# Antibody Fv design against a PqqD family protein from Coriobacteriales

Target sequence: MSTSTIHTMNSPAPRREVPMKIAKGFVRRAVGDSYMVVPVGMRTQDIPGVIALSETGDFIWRKLENGATEEELVDALLVEYDVDRQRAEAGVRGFVAELADKGWLED

Starting Fv, with VH and VL each numbered sequentially: VH: EVQLQESGTELVKPGASVKISCKASGYTLTDYEMHWVKQRPEQGLEWIGYIFLADGEVKYNEKFKVKATLTADQSSSTAYMQLNSLTSEDSAVYFCKRQDVFINTFDYWGQGTTLTVSS VL: DIELTQSPSSLSASLGGKVTITCKASQDINDNLGWYQHKPGKGPRLLIHYTEYLEPGIPSRFRGSGSGRDYSFSISNLEGGDIATYYCLQDYSPQTFGGGTKLEIK

In silico complex, binder last:
């Protein structure tokens, strides 16, 4: 159940640190104190509503619009917010896993 | 597919304790918050608290801070809520709910555990 | 804590009809109000977030509106499957719920 970990003993070669990027077809919107992602174009057929994000979710989404590794996302959260590393790492893993599962990250 | 399966109906006596389970599948338990909610017909829904297993953080609604203890076990992918010193006021349906830290839209709920406290 | 006063506590309506439920917050919650549907034996289902935005897969006959402290939820063209208890929820602060509205359809 644990997250992916970089091992030092018999680990395989480090995983590629390829930046992840949000796939096309989304428009980010701030409405008052709420943050939303609106599917556009062909995605409206797959996602007939809008996606609500937390404030920190909006922050991470913006980083992913430009491309970022998981480590970069965690580091950005630690700089911008008063959260500990374990919480940031877990949140980012869950978020990335959700986006990957839904096909919302570029290949 | 994300699924949360709770323990079934519990029938217990006043003064006892009970431990309600919520088994998670289809995702990594440590990467999301697990919330608990109490439902009574005349009182509606009440938020009890959450556990975030990754760092062990637990937060409680002040009303439930003494009544409830939230724990989780990564190896069995199960979250738990223990309720102590049971009274008839604790008779309710209890839900677990997975909440993403960053996406508010996709919450997932267990089916509920009915707890009856009676002599 | 932010209190939500939901009205009415129960109501009965006809198939094909329309119902409206209101939810009043004890303070301004900046549209941070959602609506849940709950049927016995199942987990609650989020229908609407941020006052008016439908969750994926929820039909447009469900509608939310409001602002500030005063919010409304309506269901048009009622179907038997709409028999449920409905709750408003705020997440402007730590989450709190309304008292619920039990809908019966005759």
């Amino acid at each position: 159940m644990s997250t992916s970990t970089i091992h030092t003993m018999n680990s395989p070669a480090p995983r590629r640190e390829v930046p992840m990027k949000i796939a096309k077809g989304f428009v980010r919107r701030a409405v008052g104190d709420s943050y939303m992602v609106v599917p556009v174009g062909m995605r409206t057929q797959d996602i007939p509503g809008v996606i609500a994000l937390s404030e920190t979710g909006d922050f991470i989404w913006r980083k992913l619009e430009n491309g970022a590794t998981e480590e970069e996302l965690v580091d950005a959260l630690l700089v911008e917010y008063d959260v500990d590393r374990q919480r940031a790492e877990a949140g980012v893993r869950g978020f990335v896993a959700e986006l990957a599962d839904k096909g919302w990250l570029e290949d | 597919e994300v699924q949360l399966q709770e323990s079934g109906t519990e029938l217990v006596k006043p003064g006892a304790s009970v431990k309600i389970s919520c088994k998670a599948s289809g995702y990594t338990l440590t990467d999301y918050e697990m919330h608990w909610v109490k439902q009574r017909p005349e009182q509606g829904l009440e938020w009890i608290g959450y556990i975030f297993l990754a760092d062990g953080e637990v937060k409680y609604n002040e009303k439930f801070k003494v009544k409830a203890t939230l724990t989780a076990d990564q190896s069995s992918s199960t979250a738990y809520m223990q309720l102590n010193s049971l009274t008839s006021e604790d008779s309710a349906v209890y839900f677990c709910k997975r909440q993403d830290v960053f996406i508010n839209t996709f919450d997932y709920w267990g089916q509920g555990t009915t707890l009856t406290v009676s002599s | 804590d932010i209190e939500l006063t939901q009205s009415p506590s129960s109501l009965s309506a006809s198939l094909g009809g329309k119902v409206t439920i209101t939810c009043k917050a004890s303070q301004d919650i900046n549209d941070n109000l959602g609506w849940y549907q709950h049927k016995p034996g199942k987990g609650p289902r989020l229908l609407i977030h941020y006052t008016e935005y439908l969750e994926p897969g929820i039909p447009s006959r469900f509608r939310g509106s409001g602002s500030g402290r005063d919010y409304s939820f309506s269901i048009s063209n009622l179907e038997g499957g709409d028999i449920a208890t409905y709750y408003c929820l705020q997440d402007y602060s730590p989450q709190t719920f309304g008292g619920g509205t039990k809908l019966e359809i005759k």

All structures and binding outcomes described here come from computational predictions of the interface, not from measurements.

## Candidate 1

With VH E33T + VH N104F + VL L54I, predicted binding is much weaker, and the parent sequence is kept. In the parent, VH E33 forms a salt bridge with target R87, VH N104 pairs its backbone with target A52, and VL L54 only grazes the target. Threonine cannot supply that bridge, but no reliable pose emerges to show which edit matters.

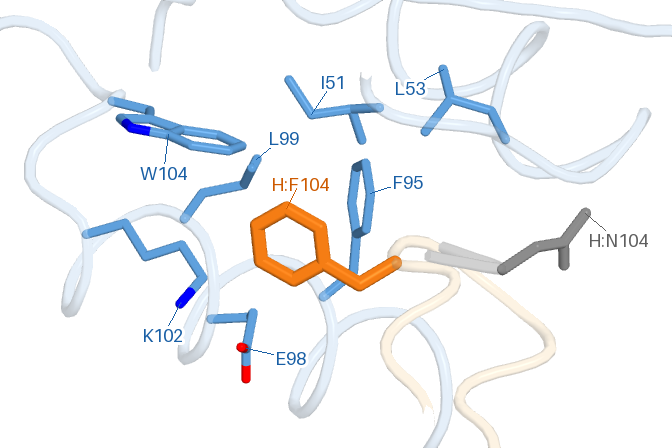
VH N104F overlaid on the parent pose near target I51, L53 and F95, with the old side chain gray, the new one orange and target residues blue. The close-ups each come from a single predicted structure, whose polar contacts are dashed; the discussion ignores those that don't recur across predictions.

## Candidate 2

VH F102L + VH T105S weakens the modelled interaction and is not retained. VH F102, in CDR-H3, fills a largely hydrophobic pocket lined by target T56, G57, I60, L77, G91, V92 and F95, while VH T105 rests against target I51. Both replacements are smaller and might pack less fully, although the candidate cannot be placed with confidence.

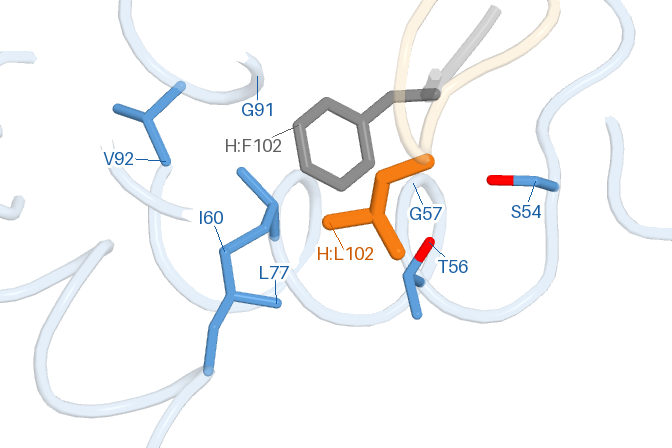
VH F102L overlaid on the parent pose among target T56, I60, L77 and V92.

## Candidate 3

VH I103L is predicted to stabilize the complex and enters the parent sequence. Both isomers lie against target L53, F95 and E98, so these contacts do not explain the gain. Leucine's different branching may fit the surface better. Elsewhere, VL N32 gains a hydrogen bond to target D33.

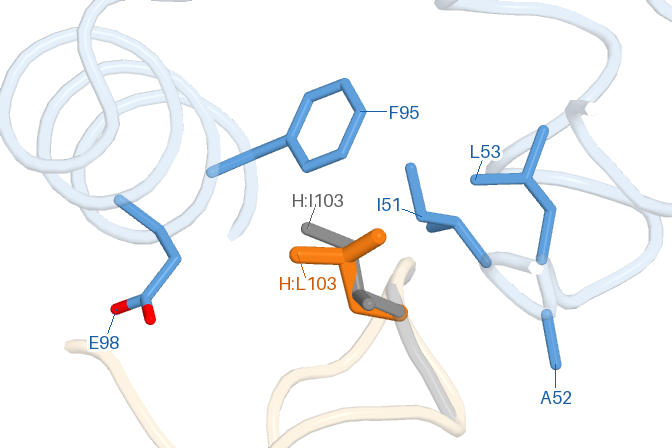
VH I103L beside target L53, F95 and E98.

## Candidate 4

VH N104P + VL N30R is computed to be favorable, and both edits are carried forward. Proline, which has no amide hydrogen, trades the backbone bond to target A52 for packing against target L53 and S54. In CDR-L1, arginine turns a glancing contact with target D33 into a salt bridge. Either change could outweigh the bond that VH T105 also loses to target A52.

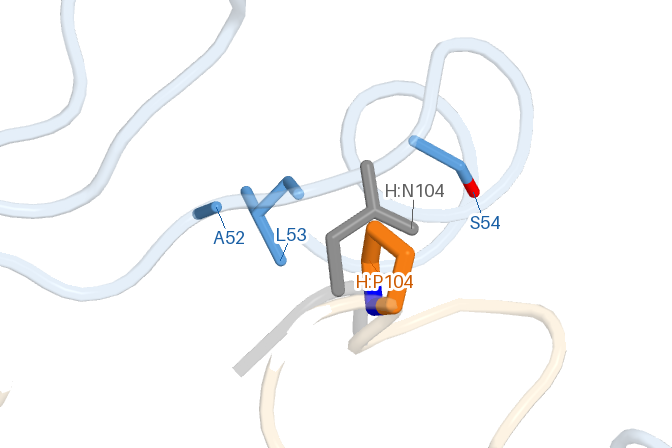
VH N104P beside target A52, L53 and S54.

## Candidate 5

The modelled interaction gets much weaker with VH Y32N + VL Y92D, so the parent sequence stands. VH Y32, in CDR-H1, covers target G94 and hydrogen-bonds to its backbone, and VL Y92 brushes target D33. Neither replacement holds a lasting contact. A helical glycine leaves a flat patch that probably suits a ring, and the new aspartate may be unwelcome near target D33.

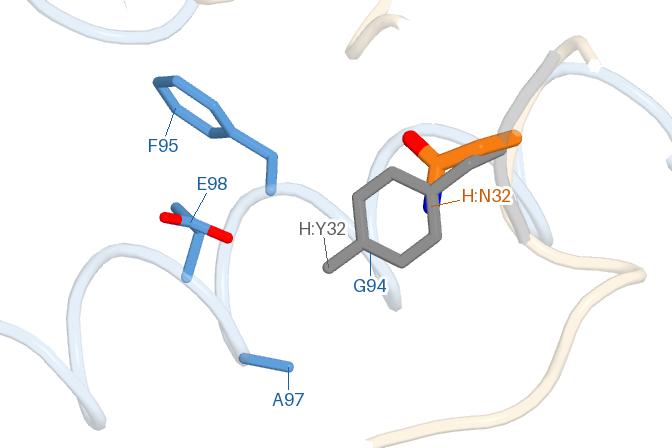
VH Y32N near target G94, F95 and E98.

## Candidate 6

VH F52W + VL N32Y + VL E55D is predicted to be very harmful and is discarded. In CDR-H2, tryptophan keeps the packing on target R87 and A90 and extends it to G91. VL Y32 bonds to the backbone of target D33, while VL Y50 loses its own bond there. VL D55 gives up a marginal contact with target P48–V50. These modest shifts do not account for so large a loss.

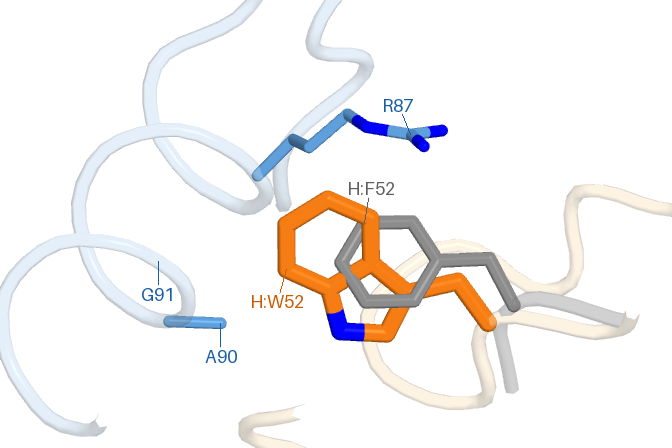
VH F52W beside target R87, A90 and G91.

## Candidate 7

Predicted binding is stronger with VH Y32F + VH T105N, which join the parent sequence. Phenylalanine still covers target G94 without the hydrogen bond, and asparagine packs against target A52 as threonine did. No new contact explains the gain, but together with candidate 5 it suggests that the ring at VH position 32 matters more than the hydroxyl.

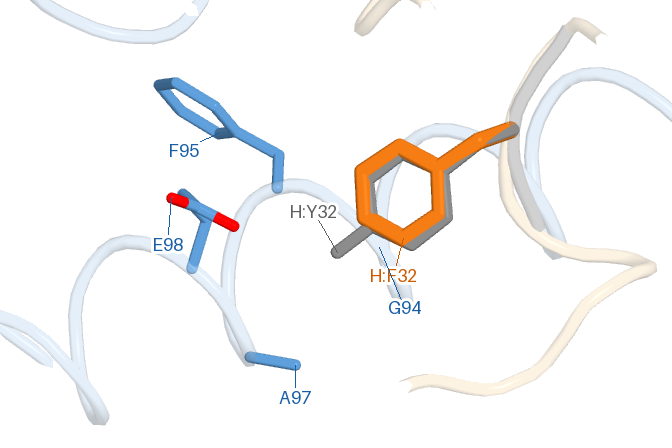
VH Y32F near target G94, F95 and E98.

## Candidate 8

VH F102W + VL H49D + VL E55L is predicted to destabilize the complex severely, and the parent sequence is unchanged. Tryptophan occupies the same pocket and also reaches target V92, though it may fit too tightly. Aspartate at VL framework position 49 loses most of the histidine's packing on target V50 and A52, while VL L55 stays peripheral. VH D100 also sits close to target E98, a possible source of repulsion.

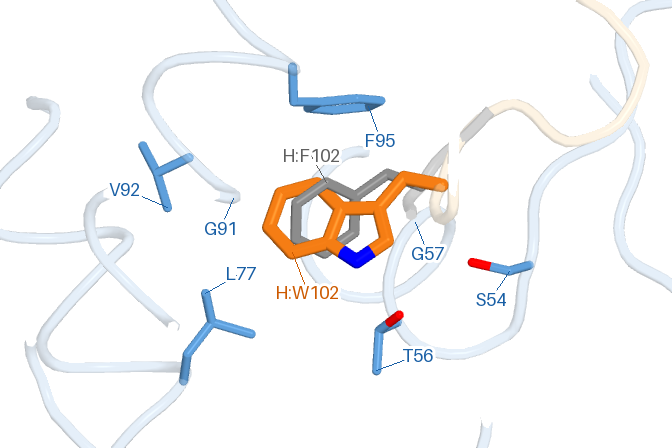
VH F102W among target T56, L77, V92 and F95.

## Candidate 9

VH D31L + VH A54N is computed to be unfavorable and is dropped. Leucine preserves the packing on target A90, R93 and G94 but forfeits the salt bridge to R93. Asparagine adds hydrogen bonds to target Q86, which alanine scarcely reached. That gain may not offset losing a polar partner for target R93, and VH D100 again approaches the like charge of target E98.

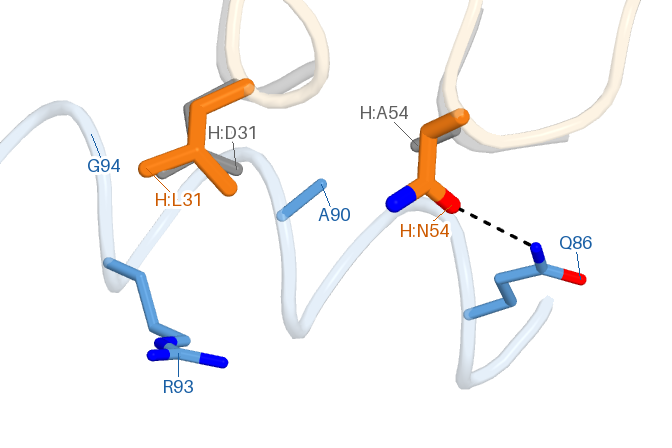
VH D31L and VH A54N beside target Q86, A90, R93 and G94.

## Candidate 10

VH F102H + VL H49E makes predicted binding far weaker, and neither edit is kept. No dependable pose is obtained. Histidine is probably too polar for the pocket around target I60, L77 and F95, and glutamate may be a poor match for target V50 and A52, where VL H49 packs.

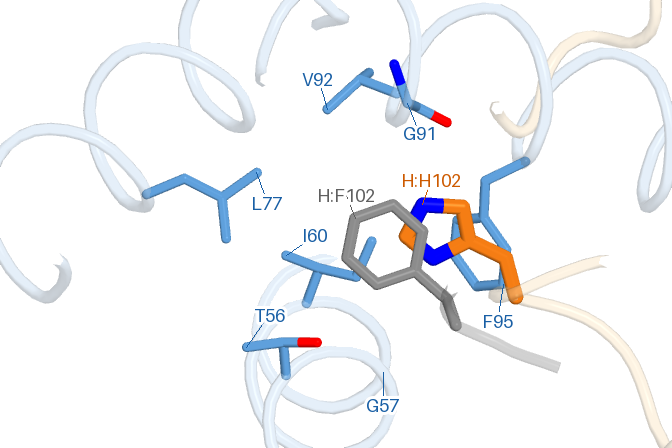
VH F102H overlaid on the parent pose among target I60, L77 and F95.

## Candidate 11

The pair VH F52D + VH N105W is computed to be highly unfavorable and is set aside. The binding mode is uncertain. Aspartate could in principle pair with target R87, but it removes the ring lying against that residue and A90. Tryptophan may be too bulky beside target A52, where threonine and asparagine both fit.

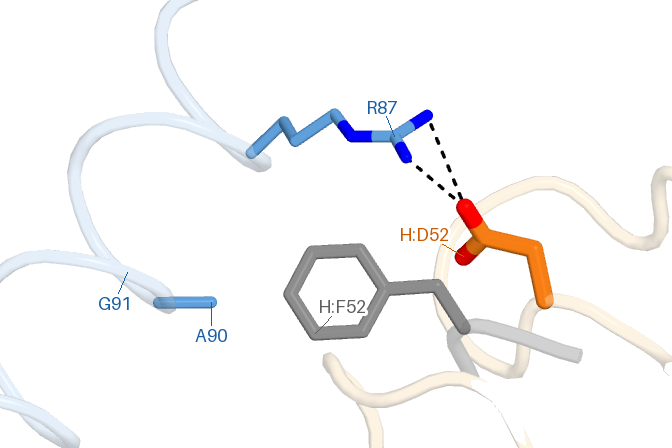
VH F52D overlaid on the parent pose near target R87, A90 and G91.

## Candidate 12

VH D31N + VH D55N is predicted to be harmless but offers no clear gain, so the parent sequence remains. At VH position 31, the salt bridge to target R93 becomes a hydrogen bond. At VH position 55, a hydrogen bond replaces the like-charge approach to target D84. The effects may cancel, or both may be small.

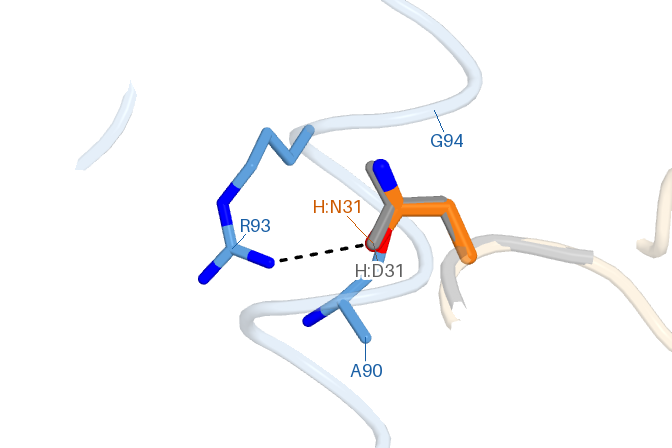
VH D31N beside target A90, R93 and G94.

## Candidate 13

With VH L53P + VH E57Y + VH F106M, the modelled interaction gets stronger, and all three edits are adopted. VH position 53 makes no persistent contact before or after. Target R87 loses its salt bridges to VH E57 and VH E33, instead packing against VH Y57 and hydrogen-bonding to VH Y50. Methionine keeps the contact with target W104 and exchanges target I51 and K102 for E98. Aromatic packing may suit the arginine's flat guanidinium group, but no edit can be credited alone.

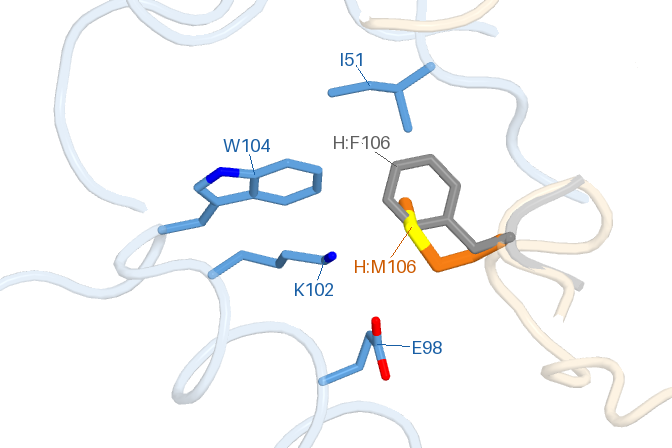
VH F106M near target I51, E98, K102 and W104.

## Candidate 14

VL E55N leaves predicted binding essentially unchanged and is not carried forward. Both side chains in this CDR-L2 position only skim target P48, G49 and V50, so the charge appears dispensable. Nearby, VL H49 gains a bond to the backbone of target V50 and VL Y50 packs on target M36, without net benefit.

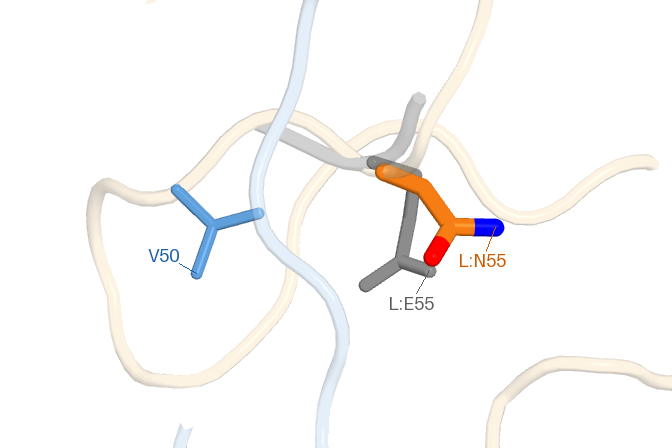
VL E55N near target V50.

## Candidate 15

VH R98Y + VH F102L is predicted to destabilize the complex greatly, and the parent sequence is retained. Tyrosine cannot reproduce the salt bridge from VH R98 to target E98, and leucine probably underfills the pocket around target I60 and F95. Without a trustworthy pose, both explanations remain inferences.

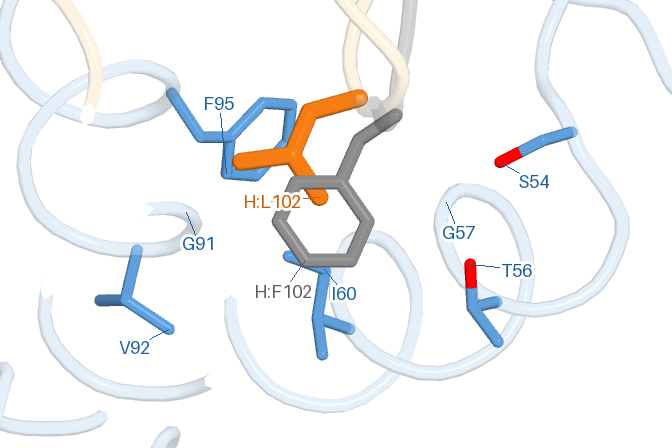
VH F102L overlaid on the parent pose among target T56, I60 and F95.

## Final design and target preferences

Candidate 13 is the best design overall, with a confidently modelled interface and much stronger predicted binding than the start. It carries VH Y32F + VH L53P + VH E57Y + VH I103L + VH N104P + VH T105N + VH F106M + VL N30R.

Final sequence: VH: EVQLQESGTELVKPGASVKISCKASGYTLTDFEMHWVKQRPEQGLEWIGYIFPADGYVKYNEKFKVKATLTADQSSSTAYMQLNSLTSEDSAVYFCKRQDVFLPNMDYWGQGTTLTVSS VL: DIELTQSPSSLSASLGGKVTITCKASQDIRDNLGWYQHKPGKGPRLLIHYTEYLEPGIPSRFRGSGSGRDYSFSISNLEGGDIATYYCLQDYSPQTFGGGTKLEIK

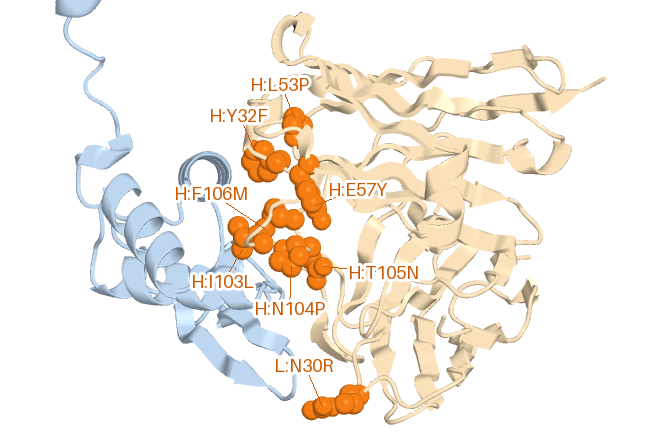
The final complex, with the target pale blue, the binder pale orange and side chains that differ from the start shown as orange spheres.

The predictions favor an interface centered on CDR-H3, with VH F102 in the target's hydrophobic pocket and its backbone bonded to target S54. Beside it, they favor leucine at VH 103 against target F95, and accommodate proline at VH 104, a compact residue at VH 105 and methionine at VH 106. The favored designs also place aromatic rings on the target's helical surface, with VH F32 over G94 and VH F52 and VH Y57 against R87.

Around this core, the best designs pair VH R98 with target E98 and VL R30 with target D33, keep a polar partner for target R93 at VH 31, and pack VL H49 against target V50 and A52. The predictions argue against replacing VH F102 or VH F52, removing the ring at VH 32, or putting an acidic residue at VL 49. Each of those changes was tested only alongside other edits, so its individual cost remains uncertain.